# Fitting an antibody Fv to a helix and loop of PqqD

The site poses a problem of mixed chemistry. It is a helix running into a loop, with small side chains and accessible backbone lying among arginines and aspartates. A binder has to cover the nonpolar patches while paying for every polar group it takes out of water. The target is coenzyme PQQ synthesis protein D (PqqD) from Actinokineospora, and the binder is an antibody Fv.

Target sequence: MSVSLRAEVSMATSALGAVLLDERTGKYWQLNRSGKQVLETLLAGGTLPDVVAAVTSVYRADPDTVAADAEDLVAHLLSSGLITR

Starting Fv: VH: EVQLQESGPSLVKPSQTLSLTCSVTGDSVTSEDWSWIRKFPGNKLEYMGYISYDGSTYYHPSLKSRISITRDTSKNQYYLQLNSVTTEDTATYYCASGGLDVWGAGTTVTVSS VL: DIVLTQSPATLSVTPGDSVSLSCRASQSVYKNLHWYQQKSHESPRLLIKYASFLLSGIPSRFSGSGSGTDFTLSINSVETEDFGMYFCQQSKSDPWTFGGGTKLEIK

Backbone model:
């Protein structure tokens, strides 16, 4: 699943996660550490398997849960107008 | 990239406590889960346990009464302590990332009189 | 504990041969099976995650297959640097466990 930030959206990162700013509206969206990792992997051109591999390399997490949460995050960011396919 | 390096004694006497350090570079010890694994003579690998990013721990049931895994965030290190060792604890000890993607070089520990 | 049984214990081959290494689990681990290579005097190196996901930087002659209880690591056209020990590891249930290993050696 290939995604990009929309042109009006910026992303600021830290060790604790990320913040997406929609510059058209001034609205902020906050991602925790795992959400940041999911989004960064996808923005780099990764696939859902790449996301699962990346998250499970650092955390002992259930791969099916990681995949489902990643899909939910993408769906939410698409519907909020923050990313595009 | 994350790098891991074990350090500690190479020789420990029976009944003593084995203490090992894993030095983490390239990421914060609080950003990930971290594991200890050992390899016995004869190529048998055993997953010993981990410390989670939030400081909670898991220990292999056969080691639960003797093992402790801790960390020091200011030194960016995590530790293995194995109490009351016997010659059967002779092994090469590895630290590794939570998913076992990245391993340290390993340190060989002999338990002998 | 989930027992992983690797076969054969030793596999003697000539460079250029294609080989398959088996790992069988005592109960289903679904796809939660991973493959490692360990050469003499080195630490283990992860090759394959989740039965078939080839890690970045691992040569494409390596591949993995299987699910449930029966898993295979395949090496197409073995190269001299491939000789060493191979281990499978399951992450379905605690405690995580490893197979006894297969030694890949030159004939």
């Amino acid at each position: 699943m290939s995604v990009s930030l929309r042109a009006e959206v910026s992303m600021a990162t830290s060790a604790l996660g990320a913040v997406l700013l929609d510059e058209r509206t001034g609205k902020y969206w906050q991602l925790n550490r795992s959400g940041k990792q999911v989004l960064e992997t996808l923005l780099a051109g990764g696939t859902l398997p790449d996301v699962v591999a990346a998250v499970t390399s650092v955390y002992r997490a259930d791969p099916d849960t990681v995949a489902a949460d990643a899909e939910d995050l993408v769906a939410h960011l698409l519907s909020s107008g923050l990313i595009t396919r | 990239e994350v790098q891991l390096q074990e350090s500690g004694p190479s020789l420990v006497k029976p009944s003593q406590t084995l203490s090992l350090t894993c030095s983490v570079t390239g990421d914060s010890v609080t950003s990930e889960d971290w594991s200890w694994i050992r390899k016995f003579p004869g190529n048998k690998l055993e997953y010993m346990g981990y410390i989670s990013y939030d400081g909670s721990t898991y220990y292999h049931p056969s080691l639960k009464s003797r093992i402790s895994i801790t960390r020091d965030t200011s030194k960016n290190q995590y530790y293995l302590q194995l109490n009351s060792v016997t010659t059967e604890d002779t092994a090469t000890y590895y630290c590794a990332s939570g998913g076992l993607d990245v391993w340290g070089a390993g340190t060989t520990v002999t338990v002998s009189s | 504990d989930i027992v992983l049984t690797q076969s054969p214990a030793t596999l003697s081959v000539t460079p250029g041969d294609s080989v398959s290494l088996s790992c069988r689990a005592s109960q289903s681990v679904y796809k939660n099976l991973h493959w490692y290579q360990q050469k003499s005097h080195e630490s283990p190196r992860l090759l394959i995650k989740y039965a078939s996901f080839l890690l970045s930087g691992i040569p494409s002659r390596f591949s993995g297959s299987g699910s449930g209880t029966d898993f295979t690591l395949s090496i197409n056209s073995v190269e001299t640097e491939d000789f060493g020990m191979y281990f499978c590891q399951q992450s379905k249930s605690d405690p995580w466990t490893f197979g006894g290993g297969t030694k890949l050696e030159i004939k």

Numbering is sequential along each chain and follows no antibody scheme. All structures and changes in binding here are computed, and none is confirmed by measurement.

In the starting model, heavy-chain CDR-H1 runs along target V58 and Y59, while CDR-H3 meets target S57. Light-chain K49, Y50 and F53 lie against the target helix from P49 to T56. Target R60 is surrounded by heavy-chain Y47 and Y50 and light-chain D94 and W96. Each trial mutates the parent sequence, meaning the best design up to that point.

## Trial 1: heavy-chain Y50D and Y53K, light-chain Y50I

With heavy-chain Y50D and Y53K and light-chain Y50I, predicted binding is about on par with the parent sequence. In CDR-H2, the aspartate replaces ring packing on target R60 with a salt bridge, and the lysine lies against target Y59 as the tyrosine did. In CDR-L2, the tyrosine had packed on target V52, T56 and P63 and hydrogen-bonded to T56, whereas isoleucine touches A53 and A54.

The Fv also docks differently, so we cannot read these as simple swaps within one interface. The parent sequence stays.

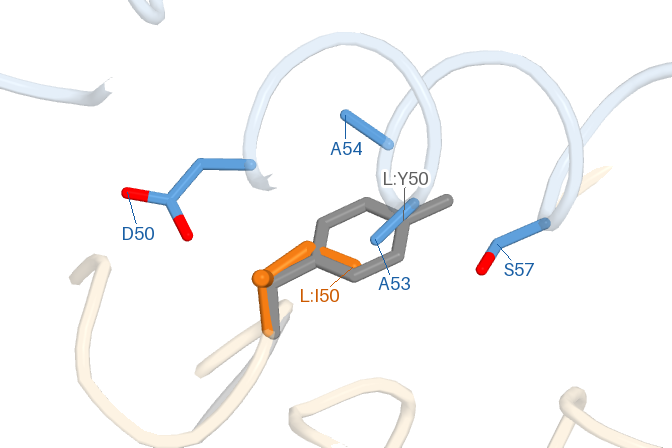
Light-chain Y50I near target D50, A53, A54 and S57, with the old binder laid onto the new pose, the old side chain gray, the new one orange and target residues blue. Dashes in these pictures mark polar contacts in a single prediction; the discussion ignores those that don't recur across predictions.

## Trial 2: heavy-chain E32V, D33V and G99Q

Heavy-chain E32V, D33V and G99Q bring a large predicted decline. The variant has no reliable docking, so only the old contacts can guide us. Heavy-chain E32 rested on target V58, and heavy-chain D33 packed on target Y59 while hydrogen-bonding to the backbone of V58 and R60. Heavy-chain G99 paired backbone to backbone with target S57.

Branched valines and a side chain in place of glycine could each disturb such a close approach, but this trial cannot separate them. None is kept.

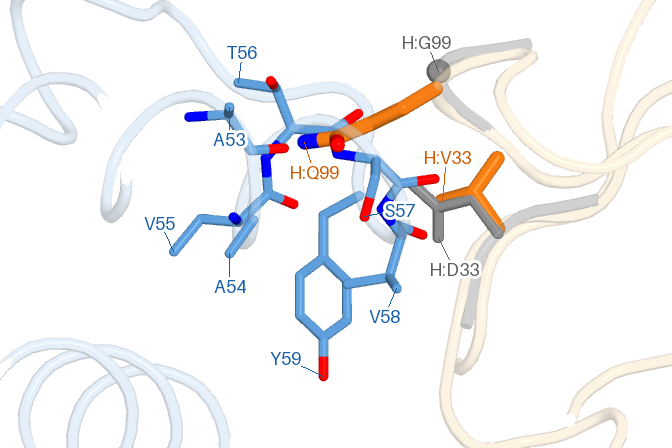
Heavy-chain D33V and G99Q laid onto the parent pose, beside target A53 through Y59.

## Trial 3: light-chain K49N

Light-chain K49N moves modelled binding sharply downward. This framework lysine packs on target A53 and hydrogen-bonds to both the A53 backbone and target T56. With asparagine, no convincing complex emerges. The shorter, neutral side chain probably cannot reach the same acceptors or offer the same aliphatic surface. The lysine stays.

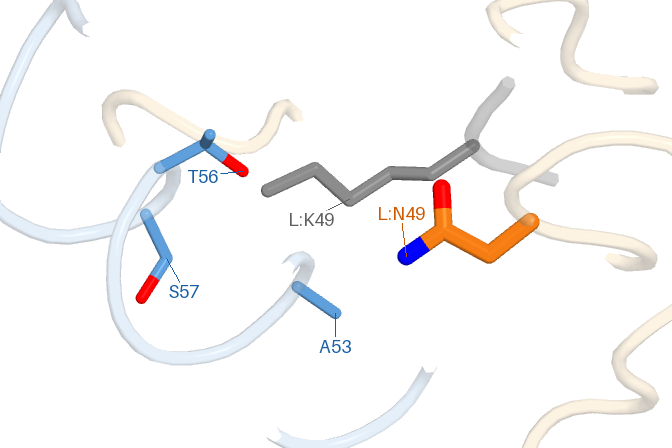
Light-chain K49N with target A53, T56 and S57.

## Trial 4: heavy-chain Y58G and D101E, light-chain F53E

Heavy-chain Y58G and D101E with light-chain F53E are predicted to bind more loosely than the parent sequence. Heavy-chain Y58 only grazed target R60, and glycine makes no lasting contact. Heavy-chain E101 packs on target S57 just as the aspartate did.

The clearest local change is at light-chain 53, where phenylalanine covered target P49, D50 and A53 and glutamate fails to engage. A carboxylate beside target D50 is a plausible liability, though it is not tested alone. Light-chain K49 also loses its hydrogen bonds, and heavy-chain Y47 stops packing on target R60. The set is dropped.

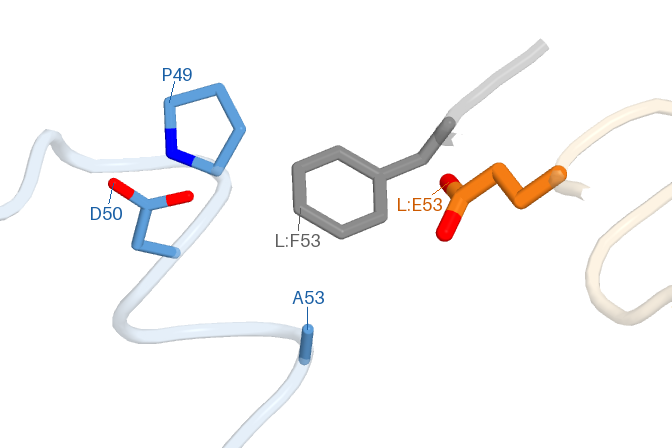
Light-chain F53E with target P49, D50 and A53.

## Trial 5: heavy-chain D33N

Heavy-chain D33N gives a steep decline in predicted affinity, and the Fv finds no dependable position on the target. Asparagine is nearly the size of aspartate and could in principle keep the main-chain bond to target V58. What changes is the charge, along with one acceptor oxygen that becomes a donor. I infer that the carboxylate itself matters where it meets the backbone of target R60. Aspartate is retained.

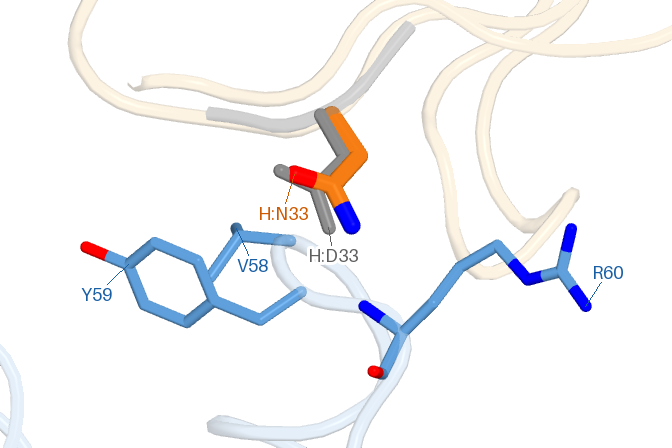
Heavy-chain D33N laid onto the parent pose, with target V58, Y59 and R60.

## Trial 6: light-chain F53Y

Light-chain F53Y shifts computed binding upward. The ring still covers target P49, D50 and A53, and the added hydroxyl hydrogen-bonds to D50. Because this is a single mutation, the gain belongs to it, and the likely reason is that it adds a polar partner without giving up any packing. This variant becomes the parent sequence.

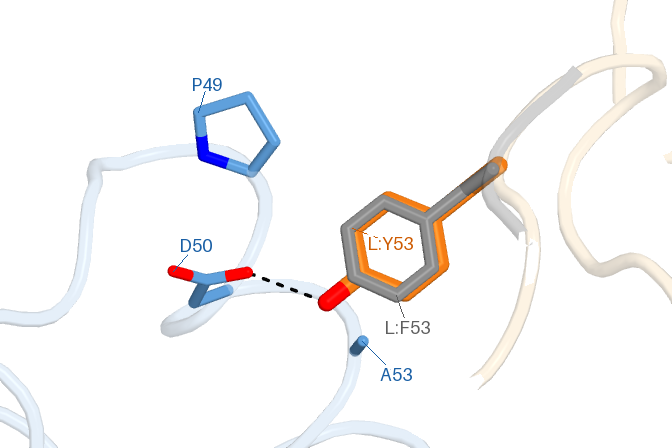
Light-chain F53Y with target P49, D50 and A53.

## Trial 7: heavy-chain Y50W and G99A, light-chain Y53R

Heavy-chain Y50W and G99A with light-chain Y53R are expected to bind far more loosely. There is no trustworthy pose to inspect. Tryptophan enlarges the ring against target R60, and alanine adds a methyl where the binder backbone meets target S57. Arginine might have paired with target D50, but it gives up the ring over P49 and A53. Any of the three could be responsible, and the parent sequence is unchanged.

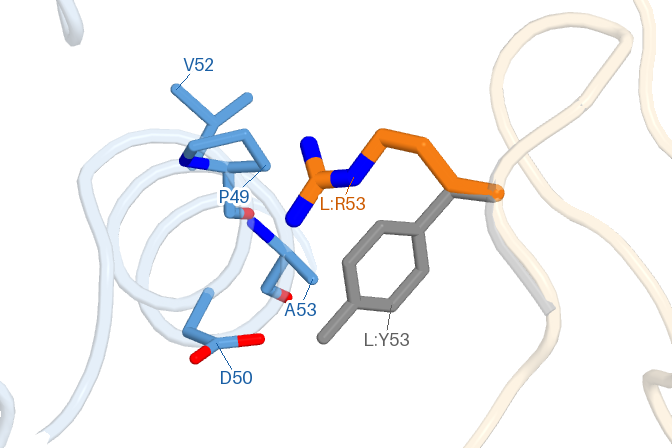
Light-chain Y53R laid onto the parent pose, with target P49, D50, V52 and A53.

## Trial 8: heavy-chain E32L and S97N, light-chain N32K

Heavy-chain E32L and S97N with light-chain N32K give a predicted improvement. Leucine extends the glutamate's contact with target V58 to Y59, which suits two largely hydrophobic side chains. Heavy-chain S97 only brushes target S57 in the parent model, while asparagine hydrogen-bonds to its backbone.

In CDR-L1, a marginal contact with target P63 becomes proper packing, and the lysine forms a salt bridge with target D62. Heavy-chain D33 also settles against target R60. All three mutations are carried forward and share the credit.

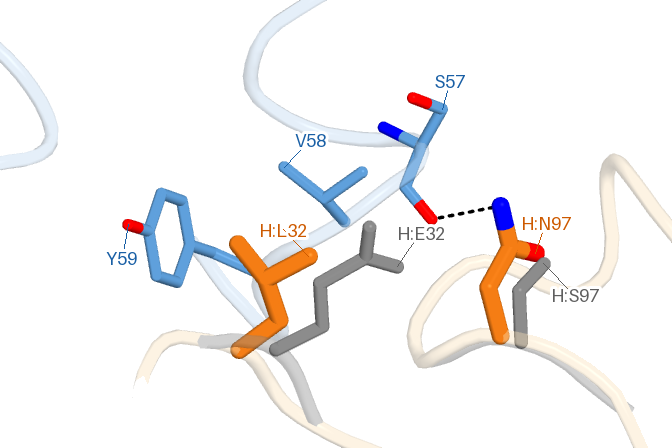
Heavy-chain E32L and S97N with target S57, V58 and Y59.

## Trial 9: heavy-chain N97S, light-chain K32T and W96Y

After heavy-chain N97S and light-chain K32T and W96Y, modelled binding moves downward. Serine keeps the hydrogen bond to the target S57 backbone, so that bond does not require asparagine. Light-chain Y96 packs on target R60 as tryptophan did and adds a hydrogen bond, and heavy-chain D27 picks up a salt bridge with target R33.

Threonine, however, loses the salt bridge to target D62 and scarcely reaches P63. That loss is the most visible explanation, although the smaller ring at light-chain 96 may contribute. The parent sequence stands.

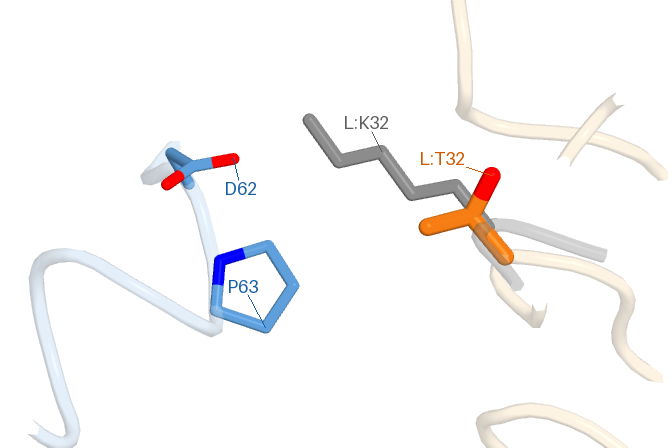
Light-chain K32T with target D62 and P63.

## Trial 10: heavy-chain S31Q, D33M and Y50W

Heavy-chain S31Q, D33M and Y50W are predicted to bind much more loosely, and no credible complex forms. Heavy-chain S31 bonded to target Y59 through a backbone hydrogen bond, which glutamine could in principle preserve. Methionine removes the carboxylate beside target R60, and tryptophan again adds bulk against that arginine. Given trial 5, loss of the aspartate may be enough by itself. All three are discarded.

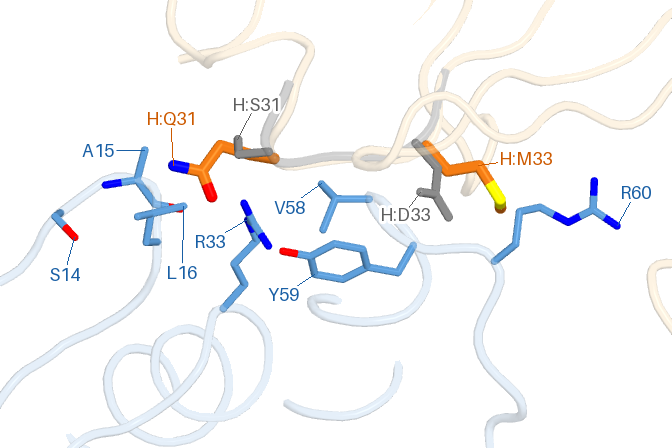
Heavy-chain D33M and S31Q laid onto the parent pose, with target L16, R33, V58, Y59 and R60 among the residues shown.

## Trial 11: heavy-chain D27E, T30S and S31E

Heavy-chain D27E, T30S and S31E improve on the parent sequence in computed affinity. Heavy-chain D27 had no stable contact in the parent model, whereas the longer glutamate forms a salt bridge with target R33. Heavy-chain E31 keeps the backbone hydrogen bond to target Y59 and adds packing on target L16. Serine gives up the threonine's faint contact with target R33, and heavy-chain L32 now packs on that arginine.

Longer acidic side chains seem to suit this edge of the site, though no one mutation is isolated. The three enter the parent sequence together.

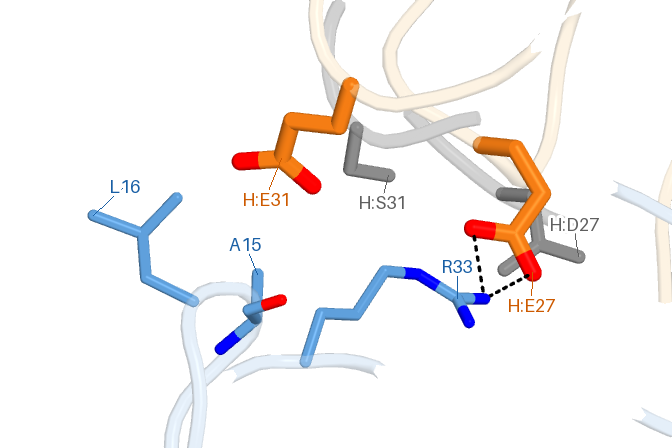
Heavy-chain S31E and D27E with target A15, L16 and R33.

## Trial 12: heavy-chain Y50K

Heavy-chain Y50K sends predicted binding a long way down, leaving no well-defined pose. The tyrosine packed on target R60, and lysine both removes that ring and brings a positive charge toward the guanidinium. Repulsion is a reasonable inference, since aspartate here was tolerated in trial 1, albeit with other mutations and a different docking. Tyrosine remains.

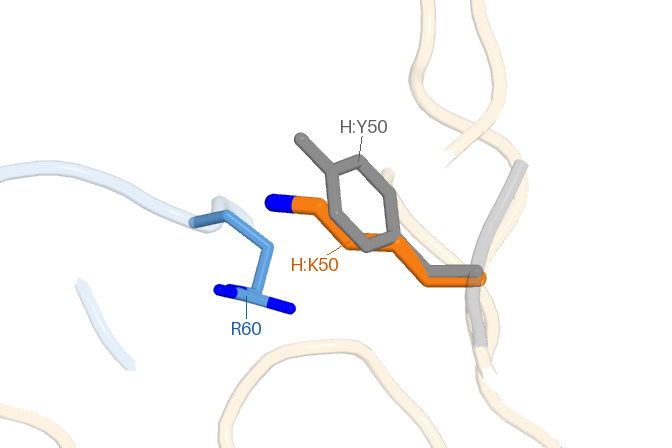
Heavy-chain Y50K laid onto the parent pose, next to target R60.

## Trial 13: heavy-chain Y50L and D101S, light-chain Y50T

Heavy-chain Y50L and D101S with light-chain Y50T are likely looser than the parent sequence, by prediction. Leucine still packs on target R60, and serine adds a hydrogen bond to the target S57 backbone while keeping its packing there. Light-chain T50 retains the contact with target P63 but loses the tyrosine's packing and hydrogen bond at T56.

Elsewhere, light-chain K49 loses its bond to the target A53 backbone, and heavy-chain D33 no longer packs on target R60. Heavy-chain E31 gains a salt bridge with target R33, and heavy-chain Y58 packs on target R60, but these evidently do not compensate. A weaker hold on the helix may explain the result. The set is not adopted.

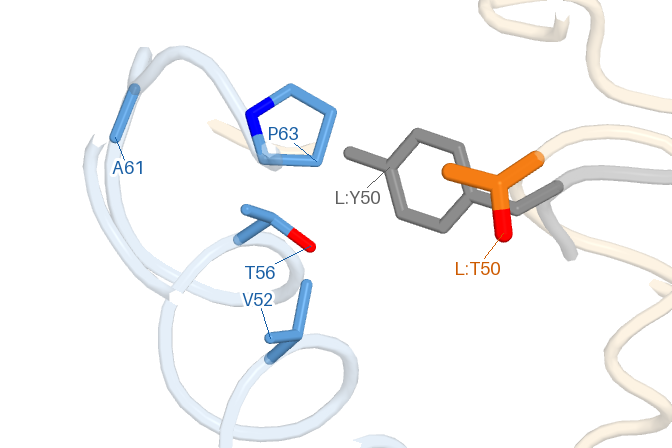
Light-chain Y50T with target V52, T56, A61 and P63.

## Trial 14: heavy-chain D33S, Y50K and D101L

Heavy-chain D33S, Y50K and D101L produce a large decline in expected affinity, with no dependable docking. Serine removes the carboxylate near target R60, and lysine repeats a mutation already predicted to be very damaging alone. We therefore learn little about putting leucine against target S57. The parent sequence is kept.

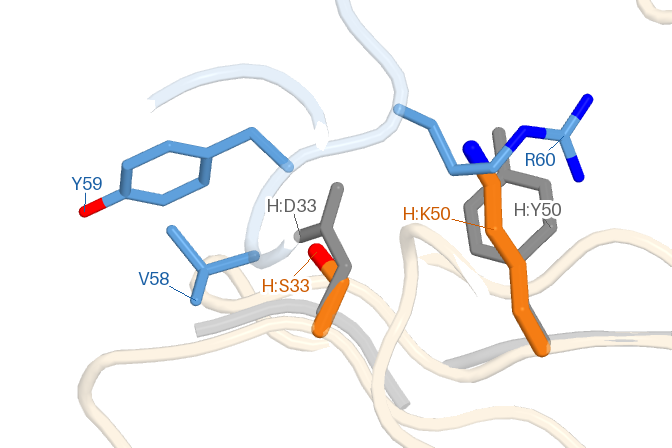
Heavy-chain D33S and Y50K laid onto the parent pose, with target V58, Y59 and R60.

## Trial 15: heavy-chain G99E

With heavy-chain G99E, modelled binding falls steeply and the complex no longer takes a definite pose. This isolates the glycine whose backbone pairs with that of target S57. Glutamine and alanine here also accompanied large predicted losses, so charge need not be the cause. More likely there is no room for a side chain, or the loop needs a conformation that glycine adopts most easily. The glycine stays.

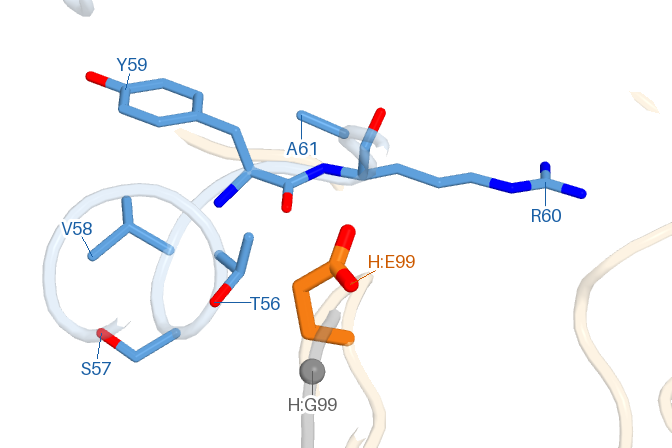
Heavy-chain G99E with target T56 through A61.

## The resulting design

The best design is the one from trial 11. It carries heavy-chain D27E, T30S, S31E, E32L and S97N, with light-chain N32K and F53Y. It is predicted to bind far better than the starting Fv, and its interface is modelled with confidence.

Final Fv: VH: EVQLQESGPSLVKPSQTLSLTCSVTGESVSELDWSWIRKFPGNKLEYMGYISYDGSTYYHPSLKSRISITRDTSKNQYYLQLNSVTTEDTATYYCANGGLDVWGAGTTVTVSS VL: DIVLTQSPATLSVTPGDSVSLSCRASQSVYKKLHWYQQKSHESPRLLIKYASYLLSGIPSRFSGSGSGTDFTLSINSVETEDFGMYFCQQSKSDPWTFGGGTKLEIK

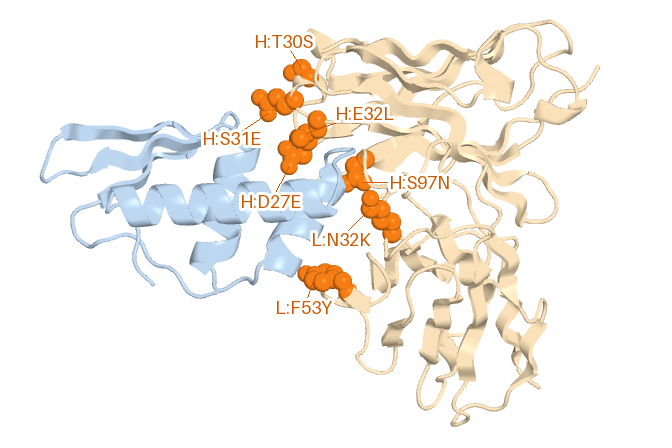
The whole final complex, with the target pale blue, the binder pale orange and side chains that differ from the start as orange spheres.

## What this target wants from a binder

The predictions favor close backbone contact along target S57 to R60, with glycine at heavy-chain 99 and aspartate at heavy-chain 33. Around target R60, they favor keeping heavy-chain Y47 and Y50 and light-chain D94 and W96, although heavy-chain Y47 and light-chain D94 were never varied.

On the helix, they favor lysine at light-chain 49 and tyrosine at light-chain 53, each of which combines packing with hydrogen bonding. Light-chain Y50 does the same at target T56, but the evidence for it is less clean.

At the edges, the favored side chains are glutamates at heavy-chain 27 and 31 toward target R33 and L16, leucine at heavy-chain 32 over target V58 and Y59, and lysine at light-chain 32 toward target D62. A hydrogen-bond donor at heavy-chain 97 serves the target S57 backbone. These preferences all rest on grouped mutations.

The predictions argue most directly against adding a side chain at heavy-chain 99, neutralizing heavy-chain D33, shortening light-chain K49 to asparagine, or placing lysine at heavy-chain 50. More tentatively, they disfavor tryptophan at heavy-chain 50 and a charged replacement for the ring at light-chain 53.